The target is a protein-tyrosine phosphatase from Tremellales, possibly a single domain of it.

Target sequence: MGSKSTGPPLIITPNLFGTVEPAVYRSASPTAAQVPFLASLSLKTIISLTAEHPIKPLLQFVKASNVNFVHLGVSLWFPLTDWKPIRDEVVKAALEMILDTRNHPILLIDPFGIHQVGCVVGALRQMQGWNFASIRLEYRTFSGPTKYRYADEQYIELFDPDLINLPPFERLPQWFVPQYTAQSIEL

Starting binder sequence: MTKEEQLEELLEEFVEELIEAGVSPEKAEKLAEDVKANGGLPSPKVKEFLYSNPKLREKQKRRRKRR

Co-folded model of the target and the binder:
């Protein structure tokens, strides 16, 4: 058994790529070498959470694959007037898109795949009723020991699920349990 | 600290929070082992447990109200 790999890797995943729920993915912004991986996800939507300018290979992929590139960090841009890591308006727009299956499959990105993505995903887990230790565990799994920010975790902990308007029931993802919402209200 | 050390600390907090919410220590440790084996992320089984446990949802609801 002495043979080496017969060729270079053809497809590499974006940094910190993960599945949030079926048809909902997260990652750092892909590099040129990582853009081809995106075809494997059959994406309908890419949500970019910051004002980072998308690289040309990503824009070419978006046009060629008829993907809806939703640049929330630009379209909902507002000068920072407080210390929040991400604006409520961006989180609200992202979550309302994630919770609507007409947008699936979705890839959620920011430059590093940690901070703004982590806040949106953590807020989703609040809506799903995860206990905070589980939510922080997920956030820090992606940030690692050196890159977590207390401001991100505070945003997530204080997030109010009532901010989010759900789509009609027939468009809710199967993994977002309507019984959870009804049970949460009854408690 | 290392990634492994961070995970262990986070899993201790995870177990403590579950026990405080009334989950038996044995069950809490089994759930933590599943999370550890799943790379620090709740598996589908752990996600179902979190959804199905009303004591956990009640505790999370109180945490949000104290903001």
């Amino acid at each position: 058994m002495g043979s080496k790999s017969t060729g270079p890797p053809l497809i590499i995943t974006p940094n910190l790529f993960g599945t949030v729920e079926p048809a909902v993915y997260r990652s750092a912004s892909p590099t040129a070498a990582q853009v081809p991986f995106l075809a494997s996800l059959s994406l309908k939507t890419i949500i970019s959470l910051t004002a980072e300018h998308p690289i040309k290979p990503l824009l070419q992929f978006v046009k060629a694959s008829n993907v809806n590139f939703v640049h929330l960090g630009v379209s909902l841009w507002f000068p920072l007037t407080d210390w929040k890591p991400i604006r409520d308006e961006v989180v609200k727009a992202a979550l309302e898109m994630i919770l609507d299956t007409r947008n699936h499959p979705i890839l959620l990105i920011d430059p590093f795949g940690i901070h703004q993505v982590g806040c949106v995903v953590g807020a989703l887990r609040q809506m799903q009723g995860w206990n905070f230790a589980s939510i922080r565990l997920e956030y820090r799994t992606f940030s690692g020991p050196t890159k977590y920010r207390y401001a991100d975790e505070q945003y997530i902990e204080l997030f109010d699920p009532d901010l989010i308007n759900l789509p009609p029931f027939e468009r809710l993802p199967q993994w977002f349990v309507p019984q959870y919402t009804a049970q949460s209200i009854e408690l | 600290m290392t990634k492994e050390e961070q995970l262990e600390e986070l899993l201790e907090e995870f177990v403590e929070e579950l026990i405080e919410a009334g989950v038996s220590p044995e069950k809490a440790e089994k759930l933590a082992e599943d999370v550890k084996a799943n790379g620090g992320l709740p598996s589908p089984k752990v996600k179902e447990f979190l959804y199905s446990n009303p004591k956990l949802r009640e505790k999370q609801k109180r945490r949000r109200k104290r903001r």

Every structure and every effect on binding described here is computed, not measured.

## Design 1: L41E

The binder's L41 sits in a loop and rests against target residues E138, T141 and F142. Under L41E, the interface is predicted to become far weaker, and the model cannot place the binder reliably. Glutamate probably suffers from burying its charge beside the already negative E138. The starting binder remains the parent sequence.

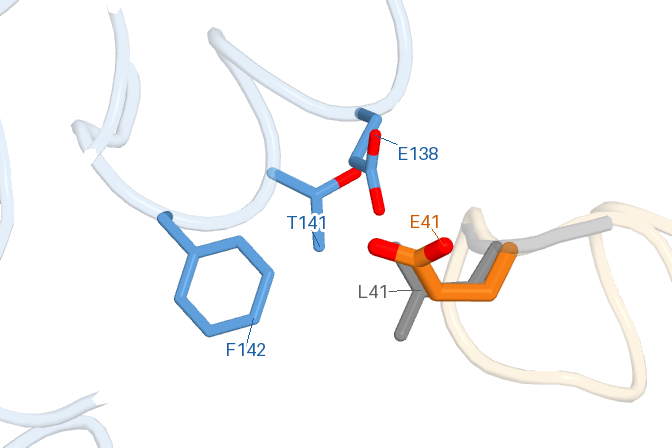
L41E, overlaid on the parent's pose, is shown with target E138, T141 and F142 (old side chain gray, new one orange, target blue). Each close-up shows one of several predicted models, with close polar atoms joined by dashes; some don't hold up in repeat predictions, and the text doesn't count them.

## Design 2: K47S

K47, in the binder's third helix, forms a salt bridge with target E21 and lies against W130, close to the similarly charged R125. The K47S variant shows sharply reduced predicted binding and is dropped. No dependable complex emerges, but serine is presumably too short to cover W130, and it has no charge to offer E21.

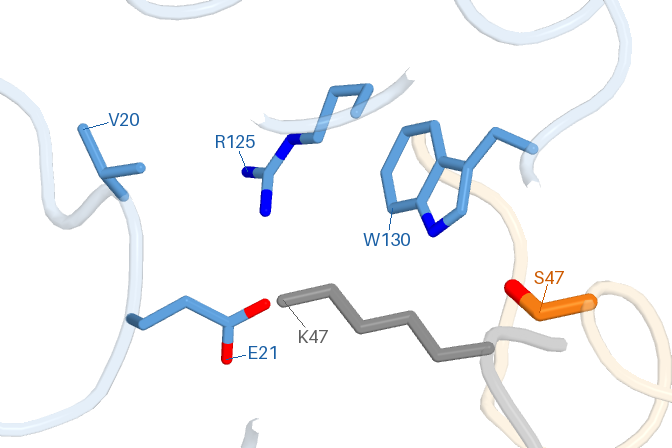
K47S is shown with target V20, E21, R125 and W130.

## Design 3: K47Y

Tyrosine now replaces the same lysine between target E21 and W130. The predicted outcome for K47Y, compared with the parent sequence, is a large loss, again with no trustworthy pose. Since both small and bulky replacements fare badly, the site seems to favor lysine's flexible chain and positive tip. K47 stays.

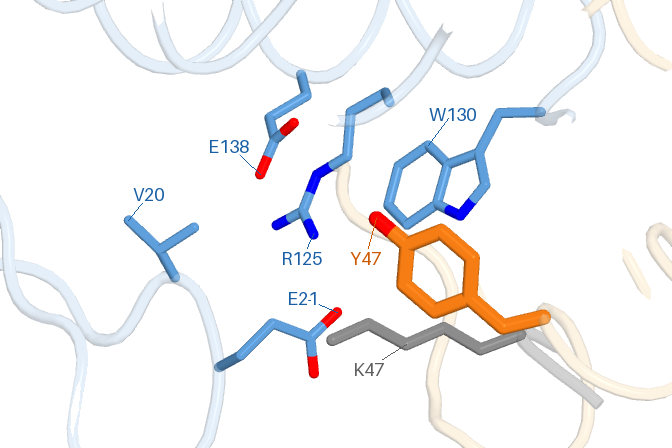
K47Y, overlaid on the parent's pose, is shown with target E21, R125, W130 and E138.

## Design 4: L56F

L56, in the binder's fourth helix, makes no lasting contact with the target. By the model's reckoning, the L56F variant is a stronger binder and becomes the parent sequence. The ring reaches target N131, while the binder's Q60 shifts its backbone hydrogen bond from target F132 to W130. Phenylalanine likely fills space that leucine leaves open.

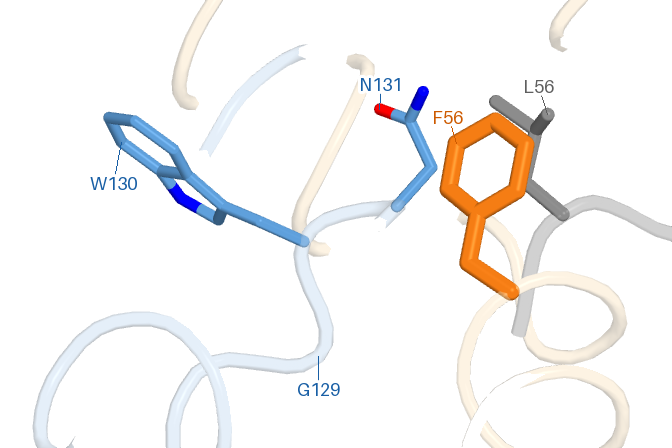
L56F is shown with target G129, W130 and N131.

## Design 5: Y51W

Y51, in the binder's third helix, leans on target Q128. The Y51W variant's predicted affinity is roughly maintained, and the parent sequence is unchanged. Tryptophan adds contacts with target G129 and P178, but the binder's G40/L41 loop loses a hydrogen bond to target T141 and its contact with F142. These changes may cancel out.

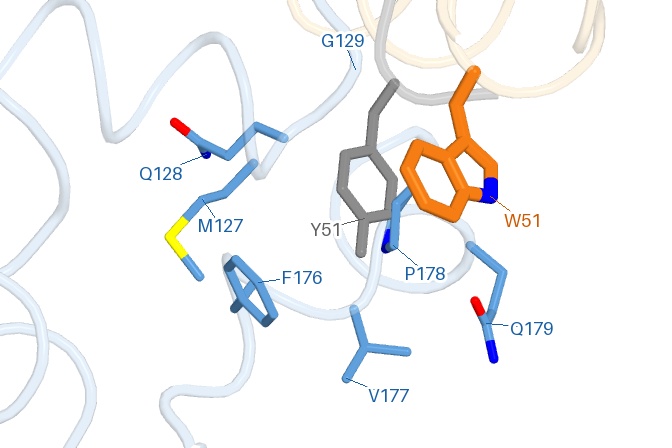
Y51W is shown with target Q128, G129, P178 and Q179.

## Design 6: F14L

F14, in the binder's first helix, covers target S134 and L137. When F14L is introduced, the modelled complex is weaker, so F14 is retained. Leucine touches target A133 instead, suggesting that the broader ring is needed to reach the hydrophobic L137.

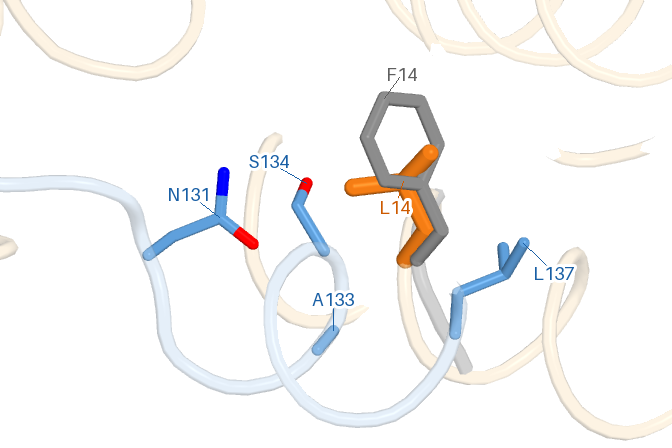
F14L is shown with target A133, S134 and L137.

## Design 7: L41Y

This mutation puts an aromatic ring where the binder's leucine meets target E138, T141 and F142. Under L41Y, the interface is expected to become much weaker, and the binder has no convincing placement. Together with L41E, this suggests a snug site suited to a medium-sized nonpolar side chain. Leucine is kept.

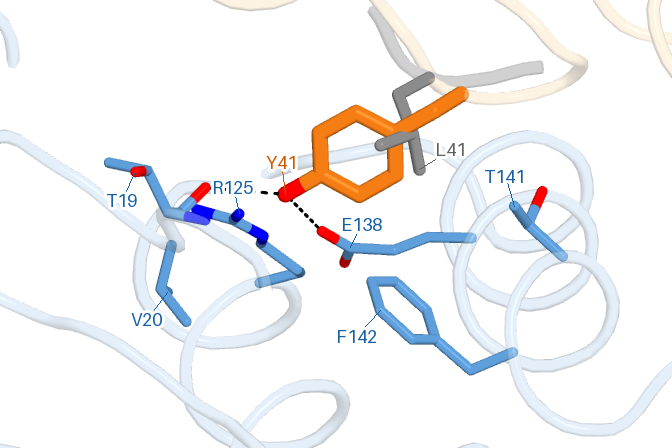
L41Y is shown with target R125, E138, T141 and F142.

## Design 8: L10V

L10, in the binder's first helix, lies against target L137 and R140. The L10V variant shows greatly reduced predicted binding and is set aside. Valine keeps L137 but trades R140 for R136, and the binder's V35 also loses touch with L137. A shorter side chain, branched near the backbone and less comfortable in helices, may unsettle this whole hydrophobic cluster.

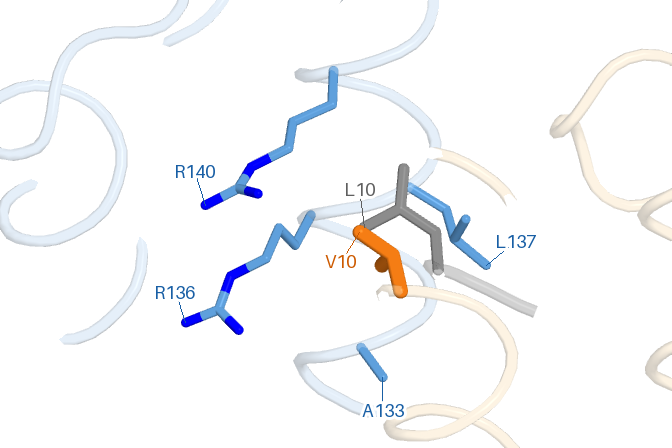
L10V is shown with target R136, L137 and R140.

## Design 9: Q6F

Q6, early in the binder's first helix, touches target G144 and P145 and hydrogen-bonds to the G144 backbone. The predicted outcome for Q6F is a gain, and it joins L56F in the parent sequence. Phenylalanine gives up the hydrogen bond but contacts target R140, G144, P145 and Y148. Rings pack well against proline, tyrosine and arginine, which probably more than repays the lost bond.

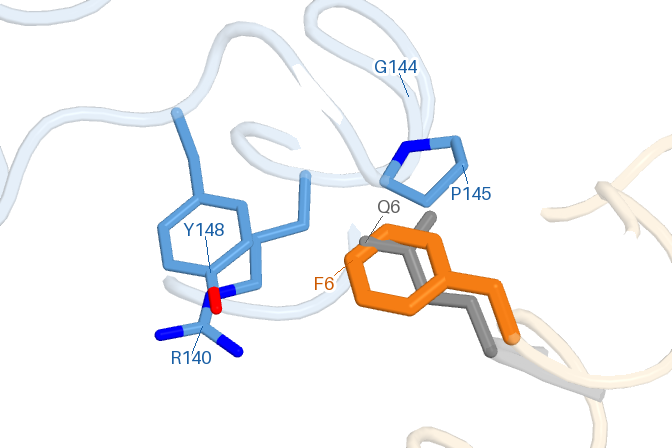
Q6F is shown with target R140, G144, P145 and Y148.

## Design 10: R63K

R63, in the binder's fourth helix, touches target F132 and E157 and forms a salt bridge with the latter. By the model's reckoning, the R63K variant is a weaker binder than the parent sequence, which keeps arginine. Lysine holds no persistent target contact. Charge alone appears insufficient here, and arginine's longer reach and flat guanidinium group likely matter.

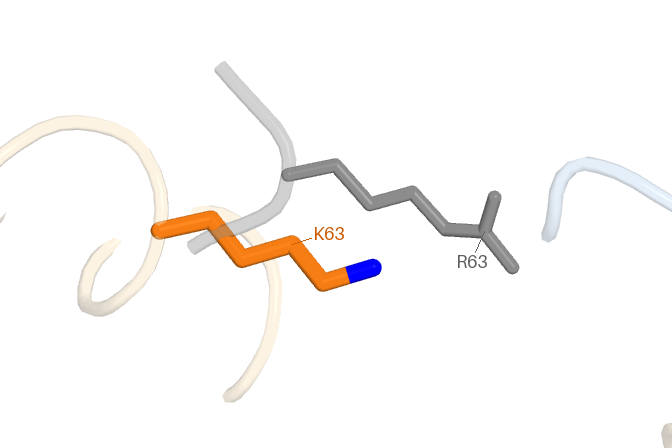
R63K is shown with the old binder overlaid on the new pose and no target residue near enough to draw.

## Design 11: L50I

L50, in the binder's third helix, sits against target W130 and S134. The L50I variant's predicted affinity decreases, and the mutation is discarded. Isoleucine keeps W130 but loses S134, and the binder's E17 loses its hydrogen bond to the target's F132 backbone. The two side chains are the same size, so shape is the probable cause.

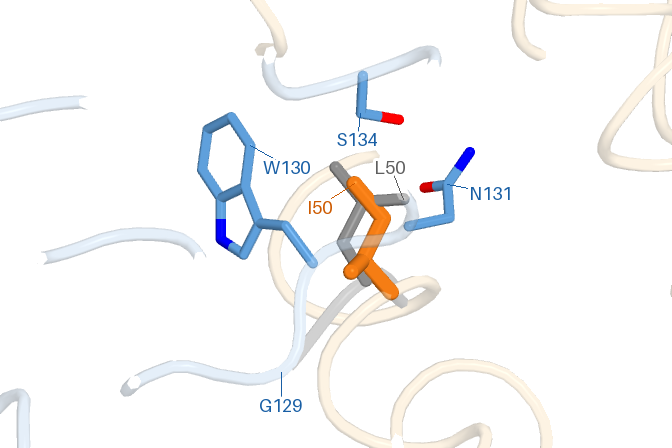
L50I is shown with target W130, N131 and S134.

## Design 12: Y51R

In the current parent sequence, Y51 hydrogen-bonds to target E21 and touches Q128, W130 and Q179. When Y51R is introduced, the predicted complex is tighter, and the mutation is carried forward. Arginine keeps Q128 and Q179 and forms a salt bridge with E21, while the binder's K47 gains a hydrogen bond to the target's T19 backbone. Pairing charges with E21 plausibly offers what tryptophan's extra bulk could not.

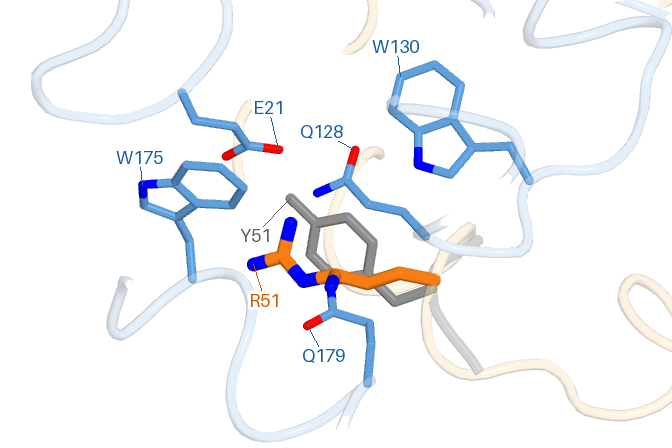
Y51R is shown with target E21, Q128, W130 and Q179.

## Design 13: F56Y

This mutation adds a hydroxyl to the binder's F56, which rests on target N131. Under F56Y, the interface is predicted to become weaker, so phenylalanine stays. Tyrosine still touches N131, but the binder's E17 and Q60 both lose contacts with target F132. The hydroxyl gains no hydrogen bond with the target and may disturb its neighbors.

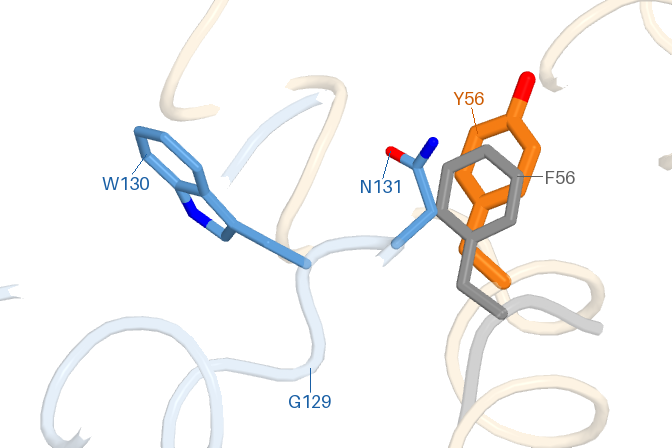
F56Y is shown with target G129, W130 and N131.

## Design 14: E17R

E17, in the binder's first helix, hydrogen-bonds to target N131 and to the backbone of F132 and A133. The E17R variant shows far poorer predicted binding, with no credible pose, and is not kept. Backbone NH groups exposed at the start of a helix, as around target F132, welcome a negative hydrogen-bond acceptor. Arginine is a positive donor and presumably cannot fill that role.

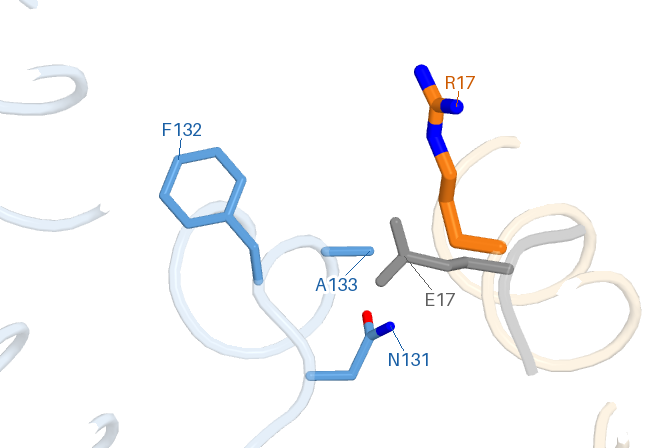
E17R is shown with target N131, F132 and A133.

## Design 15: L41Y

Tyrosine is now tried at position 41 in the parent sequence carrying Q6F/Y51R/L56F, where leucine still contacts target E138, T141 and F142. The predicted outcome is a heavy loss, with the binder's position again uncertain. Gains elsewhere do not seem to make room for the ring, and L41 remains.

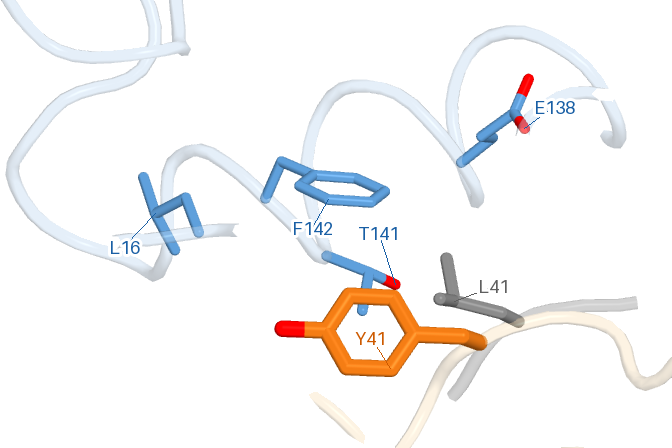
L41Y is shown with target L16, E138, T141 and F142.

## Design 16: L50Y

Tyrosine replaces the binder's leucine beside target W130 and S134. By the model's reckoning, the L50Y variant is a much weaker binder than the parent sequence and is dropped. It keeps both contacts and adds hydrogen bonds to target N131 and S134, but the binder's E17 loses its bonds to N131 and the F132 backbone. As with isoleucine, departing from leucine's shape seems to disturb E17, and the new bonds do not compensate.

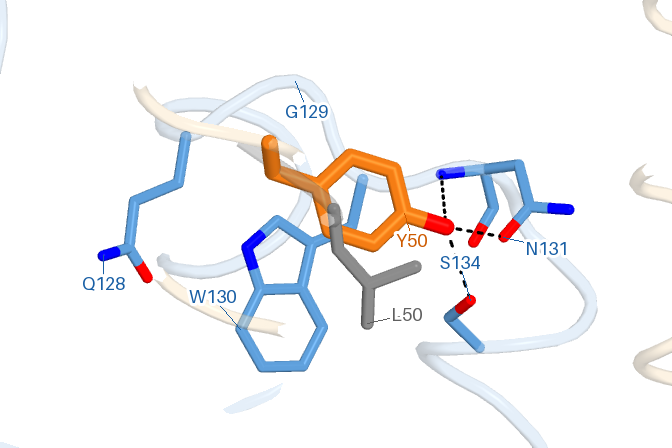
L50Y is shown with target W130, N131 and S134.

## What the predictions favor

The best design is Q6F/Y51R/L56F, with a confidently modelled interface and far better predicted binding than the starting binder.

Final binder sequence: MTKEEFLEELLEEFVEELIEAGVSPEKAEKLAEDVKANGGLPSPKVKEFLRSNPKFREKQKRRRKRR

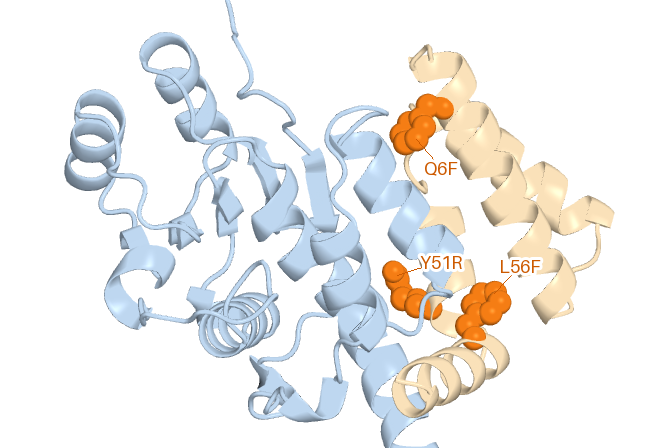
The final complex is shown with the target pale blue, the binder pale orange and the Q6F/Y51R/L56F side chains as orange spheres.

The predictions favor closely fitted nonpolar side chains along the target's W130 to F142 stretch. The binder's L10 and F14 cover target L137, its L41 meets T141 and F142, and its L50 rests on W130 and S134. Phenylalanine suits binder position 6, against target P145 and Y148, and position 56, against N131.

Around these, the target favors specific charged partners. The binder needs an acceptor such as E17 for the target's N131 to A133 segment, K47 beside W130 and the T19/V20 backbone, R51 for E21, and R63 for E157.

The predictions argue against shrinking binder positions 10 or 14, putting acid or tyrosine at 41, or tyrosine at 50, removing the charge at 47, and reversing it at 17. Even the conservative swaps L50I, F56Y and R63K lower predicted binding, and added contacts are a poor bargain when they displace existing ones.